User: The target is transcriptional initiation protein Tat from Thalassotalea, possibly just one domain: MERRQAIKALLASIGVAASSQTLFRIAQASQQNPPESQLWFREDQLELIKQFSEIILPETSSPGATTLKLHYFVDIMVKETLGKQKQRLFLNGLTLFQKALPTNDTEHKTPQLCVNYLSHFFSLPHTQLEEYQNFDALPLKKIPANKKAHYYQYAFLSTLKTLLVIGFFTHENVANILRDPKDYPVMYQPG
The starting minibinder, 65 residues long: MEEAIKKLAEILKKLGLSPSQIEKIVELFKKGAEQLGPEYYDAFVELVVEIVKAQLKKQKKKKKQ

The two are predicted to dock like this:
Amino acid sequence: MERRQAIKALLASIGVAASSQTLFRIAQASQQNPPESQLWFREDQLELIKQFSEIILPETSSPGATTLKLHYFVDIMVKETLGKQKQRLFLNGLTLFQKALPTNDTEHKTPQLCVNYLSHFFSLPHTQLEEYQNFDALPLKKIPANKKAHYYQYAFLSTLKTLLVIGFFTHENVANILRDPKDYPVMYQPG
Amino acid sequence: MEEAIKKLAEILKKLGLSPSQIEKIVELFKKGAEQLGPEYYDAFVELVVEIVKAQLKKQKKKKKQ
Repeated sequence: MERRQAIKALLASIGVAASSQTLFRIAQASQQNPPESQLWFREDQLELIKQFSEIILPETSSPGATTLKLHYFVDIMVKETLGKQKQRLFLNGLTLFQKALPTNDTEHKTPQLCVNYLSHFFSLPHTQLEEYQNFDALPLKKIPANKKAHYYQYAFLSTLKTLLVIGFFTHENVANILRDPKDYPVMYQPG
Repeated sequence: MEEAIKKLAEILKKLGLSPSQIEKIVELFKKGAEQLGPEYYDAFVELVVEIVKAQLKKQKKKKKQ
């Protein structure tokens, strides 16, 4: 089994061509609160990305997506590593969710609505997932009009999920596990 | 999932991680793997191993400066 081929297949599934060194560079930059002038998304867009992200990777015994600032990792990855069509798919899906969700959430309905969307899109039938994989190979104008909205929403959430998992593992939280002194092997001292 | 975890744990042990460190990495692996789905478990093991190797190399270089 060729290990580099498997890694390339995972990254290629979301349209990312990046080395582990590139992923670490982006992860490090995202953890330093990028200046607003360097952000690809507007603040309202990042807030929605952050809401979906925390549901996908919630705070548990390990830090969640918000604590790890993974929405900044997503911003830089979309800006720097996705091709134009993949960027457009991501933005189109995000825009559709912005239109479907309340702009002023005085009744605090947005978190449950995001949960419902994630539950729906992450439980699609196998045949529909195959159809959307076929759409990934098409120009956007060739996608049937009556299926565009649902496909865009799926593509946004699917890409977001994968980027979050990558960012989660390239984050300093893994380095902290590797540095924990109480788990450090007993130092050998030659006698 | 069990086979991927076993493979990951064996590789991490060979890299010199403590049982506690392996347990913590495996918990994070489960969390991420559940999101990706079983067709990507082998690819994700490879990614996690590459990340761990890179972090260990970085810490070794920093320690020797």
Where do they meet?

Advisor: The binder's second and third helices cover a largely hydrophobic target surface including Leu10, Phe24, Val165, Phe169 and Leu178, beside a loop from Leu57 to Pro63. All structures and binding changes here are computed predictions, not laboratory measurements.

User: Binder Phe29 grazes target Phe169, and Leu56 rests on target Leu178. Does F29V/L56W reduce binding?

Advisor: Yes, predicted binding falls, and no reliable pose emerges. Either mutation could be responsible.

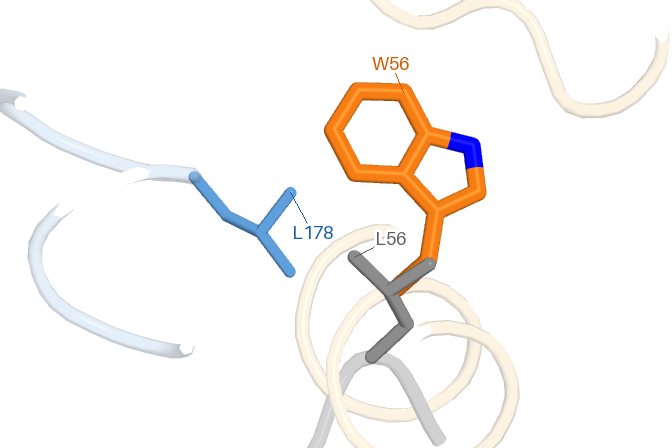
L56W near target Leu178, with the old side chain gray, the new one orange and target residues blue. Only one of the repeated predictions is pictured each time, with dashes for its possible hydrogen bonds; the text goes by what most predictions agree on, which may be fewer bonds.

User: Binder Leu36 sits against target Thr162 and Val165, while Leu47 brushes target Ile7 and Ile166. So if I introduce L36Y/L47E, does binding go down?

Advisor: No, it is predicted to hold about steady. Tyr36 contacts target Leu10, Lys161 and Val165 and hydrogen-bonds to Thr162; Glu47 meets target Ile7. Gains may offset losses, and the start remains the running best.

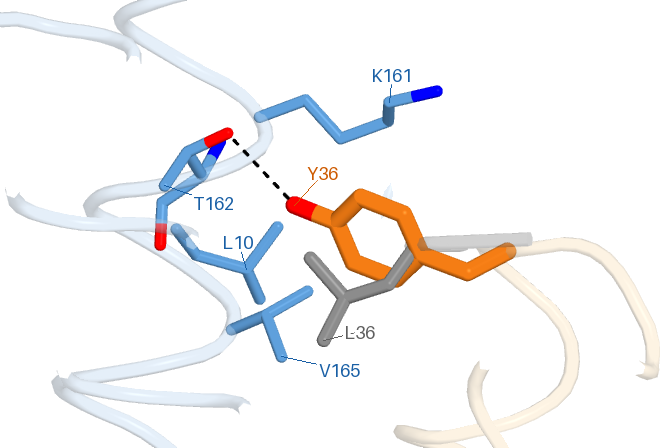
L36Y among target Leu10, Lys161, Thr162 and Val165.

User: Would F29K alone, replacing that ring at the edge of target Phe169, outcompete the running best?

Advisor: No, it is expected to lose, with its placement uncertain. Such slight contact explains little; perhaps Phe29 supports the binder's own fold.

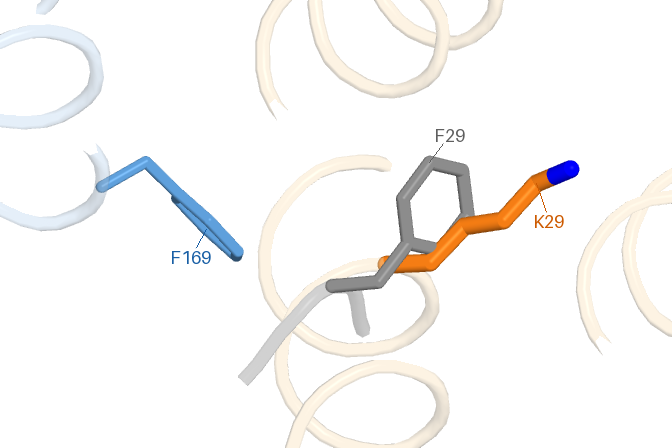
F29K, overlaid on the earlier pose, near target Phe169.

User: If you tried L36M, changing the leucine on target Thr162 and Val165, what would you anticipate?

Advisor: A predicted decline, without a dependable pose. Flexible methionine may fit less snugly, though tyrosine's showing suggests leucine is not the only option.

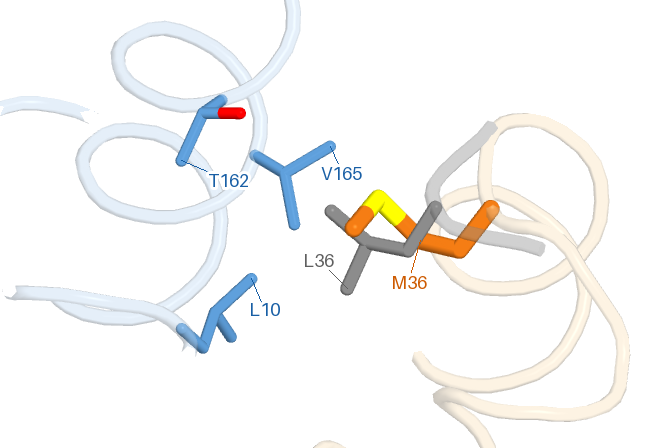
L36M beside target Leu10, Thr162 and Val165.

User: Binder Val48 lies against target Phe169. Does V48Y reduce binding?

Advisor: Yes, sharply in the prediction, and no convincing pose forms. There is probably too little room for tyrosine.

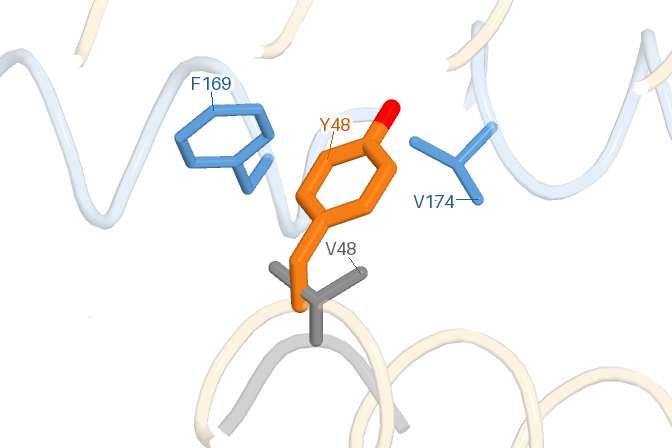
V48Y near target Phe169 and Val174.

User: Binder Leu47 only skims target Ile7 and Ile166. So if I introduce L47F, does binding go down?

Advisor: No, predicted binding rises greatly, making this the running best. Phe47 nestles against target Leu10, Leu23 and Ile166, apparently filling a hydrophobic hollow that leucine left partly empty.

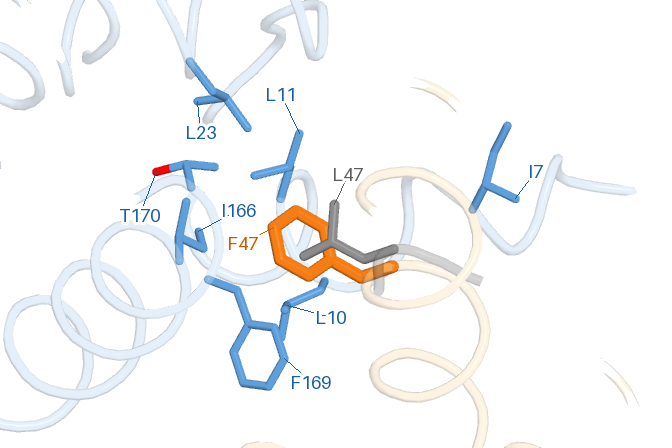
L47F amid target Ile7, Leu10, Leu23 and Ile166.

User: Binder Gly32 hardly reaches target Val165, and Gln55 contacts target Phe24, Ala175 and Leu178. Would G32W/Q55L outcompete the running best?

Advisor: No, it is expected to lose badly, with no trustworthy pose. Tryptophan could crowd the space beside glycine, but neither mutation is isolated.

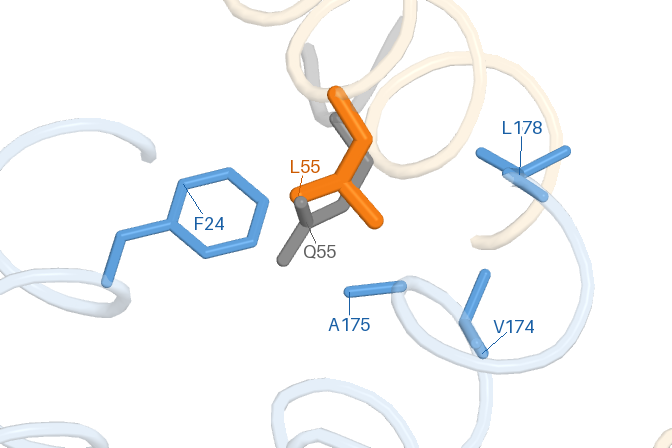
Q55L beside target Phe24, Ala175 and Leu178.

User: Binder Lys31 touches target Leu57 and Phe168 and hydrogen-bonds to Pro58, Thr60 and Ser62. Binder Gln35 bonds to the backbone of target Ile56. What would you anticipate from K31P/Q35F?

Advisor: A steep predicted decline, leaving the pose unresolved. Neither new side chain can make those bonds, and proline may also disrupt the helix.

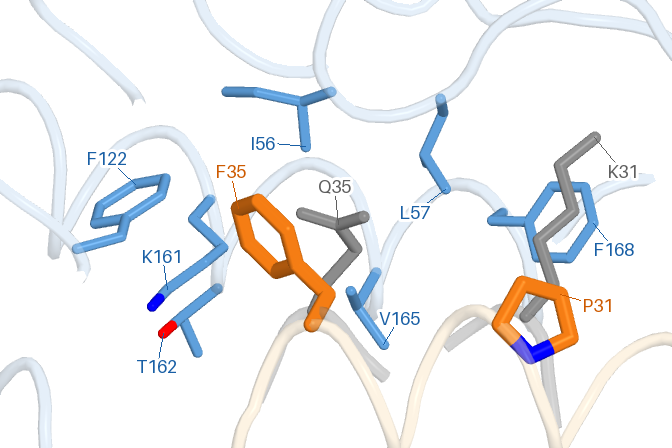
K31P/Q35F, overlaid on the earlier pose, near target Ile56, Leu57, Lys161 and Phe168.

User: Binder Leu36 leans on target Thr162 and Val165; Lys63 has no lasting contact. Does L36E/K63P reduce binding?

Advisor: Yes, the predicted loss is large. Glu36 only grazes target Lys161 and Val165, and Pro63 makes no stable contact. Trading hydrophobic packing for a charge is a likely cause, though proline may contribute.

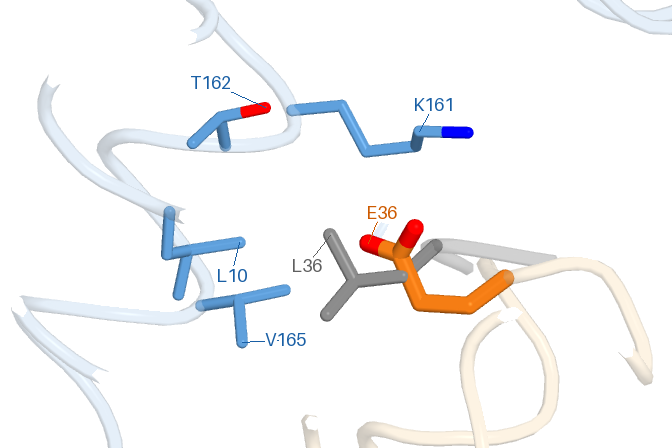
L36E near target Lys161, Thr162 and Val165.

User: Binder Gln35 bonds to target Ile56, and Phe47 sits among target Leu10, Leu23 and Ile166. So if I introduce Q35L/F47W, does binding go down?

Advisor: Yes, modelled binding drops heavily, and the binder shifts. Leu35 meets target Ile56, Leu57 and Val165 without hydrogen bonds. Trp47 touches target Ile166 and Phe169 but leaves Leu10 and Leu23. Lost bonds, an oversized ring or both could explain it.

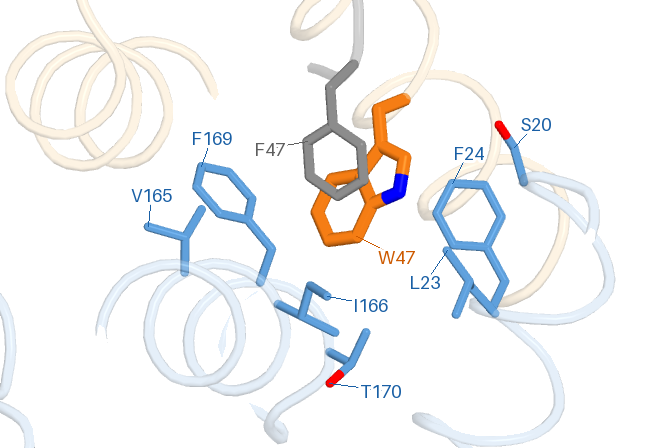
F47W near target Leu23, Ile166 and Phe169.

User: Would K31T/Q35H, replacing the residues bonded to the target's loop and Ile56, outcompete the running best?

Advisor: No, it is predicted to fall far behind, with no clear pose. Polarity alone seems insufficient; reach and geometry probably matter.

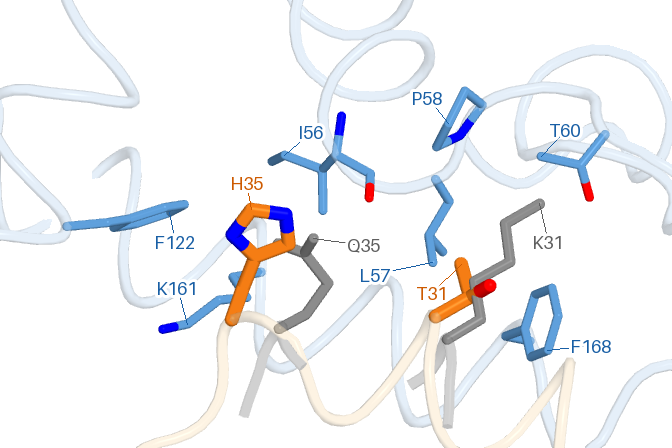
K31T/Q35H near target Ile56, Pro58, Thr60 and Lys161.

User: Binder Tyr40 contacts target Leu10 and Ser13, and Gln55 contacts target Phe24, Ala175 and Leu178. What would you anticipate from Y40H/Q55F?

Advisor: A predicted improvement, and it becomes the running best. His40 makes no persistent contact, while Phe55 keeps glutamine's partners and adds target Thr170 and Val174. The ring plausibly covers this hydrophobic patch better, though the two mutations' shares are unknown.

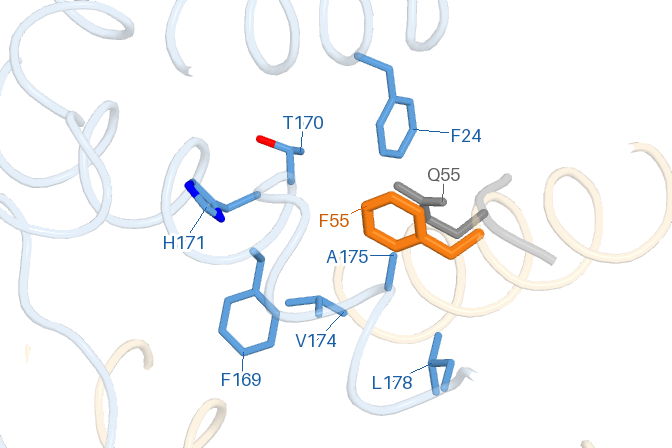
Q55F among target Phe24, Thr170, Val174, Ala175 and Leu178.

User: Binder Phe55 covers that patch, and Gln59 bonds to target Ala175's backbone while touching Leu178 and Arg179. Does F55K/Q59V reduce binding?

Advisor: Yes, according to the prediction. Lys55 retains only target Phe24 and Ala175, and Val59 only target Arg179. Thinner packing and the missing bond probably both cost something.

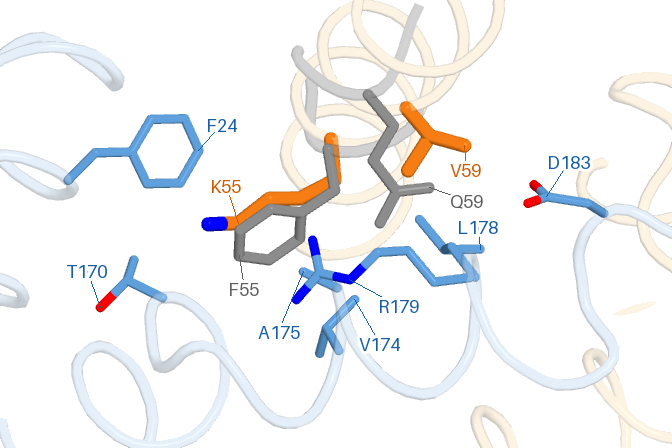
F55K/Q59V near target Phe24, Ala175, Leu178 and Arg179.

User: Binder Glu27 hydrogen-bonds to target Ser61, and Glu50 brushes target Arg4 and Ile7. So if I introduce E27S/E50F, does binding go down?

Advisor: Yes, it is predicted to drop. Ser27 loses the contact, while Phe50 meets target Ile7 and Ser20. Binder Lys53 also nears target Arg3, so charge repulsion may add to the cost.

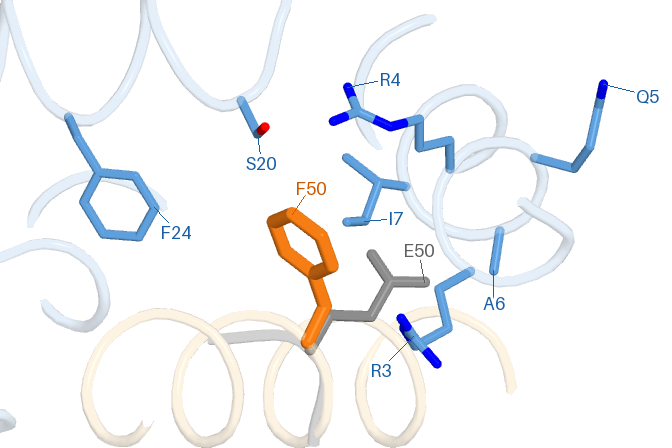
E50F near target Arg3, Arg4, Ile7 and Ser20.

User: Binder Lys31 bonds to target Pro58, Thr60 and Ser62; Lys58 just reaches target Gln28. Would K31Y/K58Y outcompete the running best?

Advisor: No, it is expected to lose by a wide margin. Tyr31 keeps target Leu57, Phe168 and the Pro58 bond, but not Thr60 or Ser62, and Tyr58 finds no stable partner. Binder Glu27 and Gln35 lose bonds too, suggesting that Lys31 organizes this polar network.

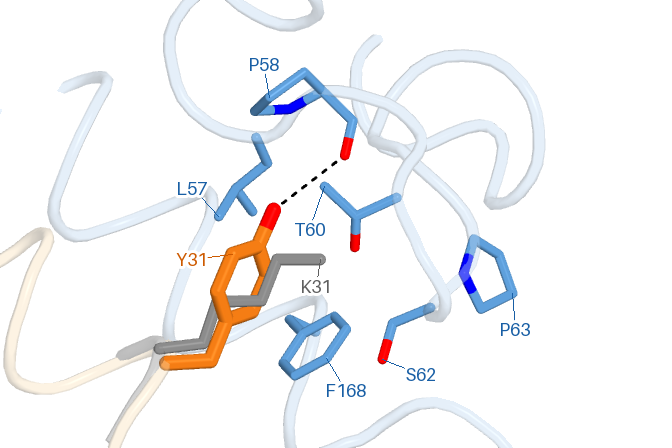
K31Y beside target Leu57, Pro58, Thr60, Ser62 and Phe168.

User: Binder Ile51 and Phe55 both contact target Phe24 and Thr170, with Phe55 also covering Val174, Ala175 and Leu178. What would you anticipate from I51V/F55K?

Advisor: A predicted decline. Both let go of target Thr170, and Lys55 also leaves Val174. Its new salt bridge to target Glu172 apparently cannot repay the lost packing.

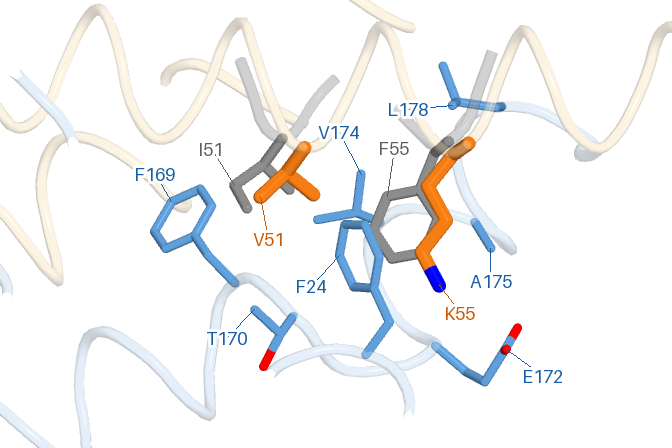
I51V/F55K near target Phe24, Thr170, Glu172 and Val174.

User: Does E50L alone, replacing the glutamate that skims target Arg4 and Ile7, reduce binding?

Advisor: Yes, computed binding weakens. Leu50 settles on target Ile7, but binder Glu27 loses its bond to target Ser61. As with phenylalanine, removing a negative charge near the target's arginines may outweigh the added packing.

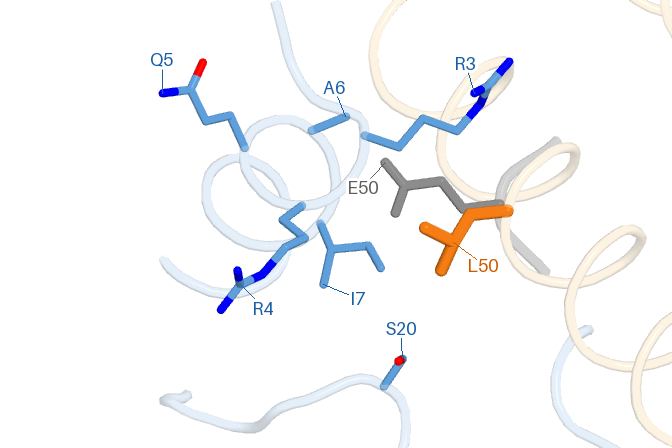
E50L near target Arg3, Arg4 and Ile7.

User: Binder Leu28 rests on target Phe168 and Phe169; Lys62 has no regular partner. So if I introduce L28M/K62E, does binding go down?

Advisor: No, predicted binding goes up, and this becomes the running best. Met28 keeps both rings and adds target Val174, while Glu62 just reaches target Arg179. Longer reach, a complementary charge or both may help.

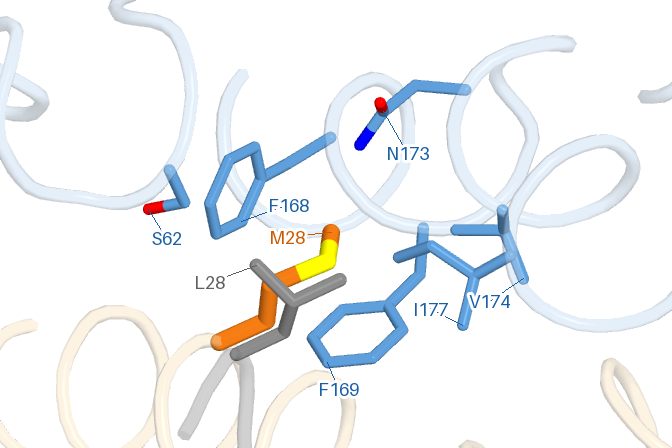
L28M beside target Phe168, Phe169 and Val174.

User: Which design comes out best overall?

Advisor: The one carrying L28M/Y40H/L47F/Q55F/K62E, with a confidently modelled interface and far better predicted binding than the start: MEEAIKKLAEILKKLGLSPSQIEKIVEMFKKGAEQLGPEHYDAFVEFVVEIVKAFLKKQKKEKKQ

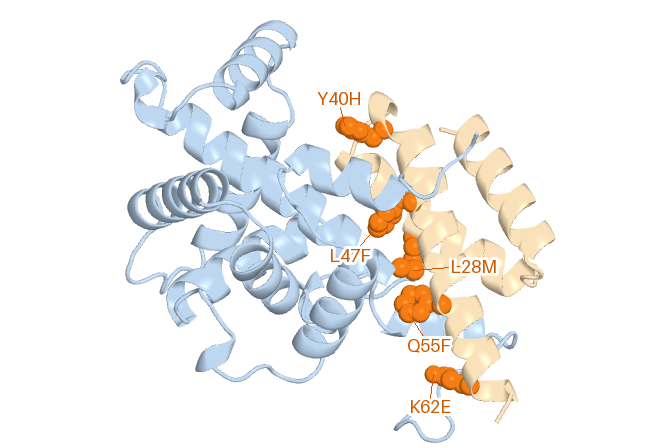
The final complex, with the target pale blue, the binder pale orange and side chains changed from the start as orange spheres.

User: What does this target want from a binder?

Advisor: The predictions favor well-fitted hydrophobic side chains, most clearly binder Phe47 against target Leu10 and Ile166. Binder Phe55 by target Phe24 and Leu178, and Met28 by target Phe168 and Phe169, also look favorable, though each arrived with a second mutation. Binder Leu36 suits target Val165, compact Val48 suits target Phe169, and Phe29 appears worth keeping.

At the edges, they favor polar partners: binder Glu27 and Lys31 for the target's loop, Gln35 and Gln59 for its backbone, and Glu50 near its arginines. They disfavor tyrosine at binder position 48 and hydrophobic replacements at 50. On evidence from paired mutations, also avoid tryptophan at 32 or 47, glutamate at 36, lysine at 55, and giving up the hydrogen bonds at 31 and 35.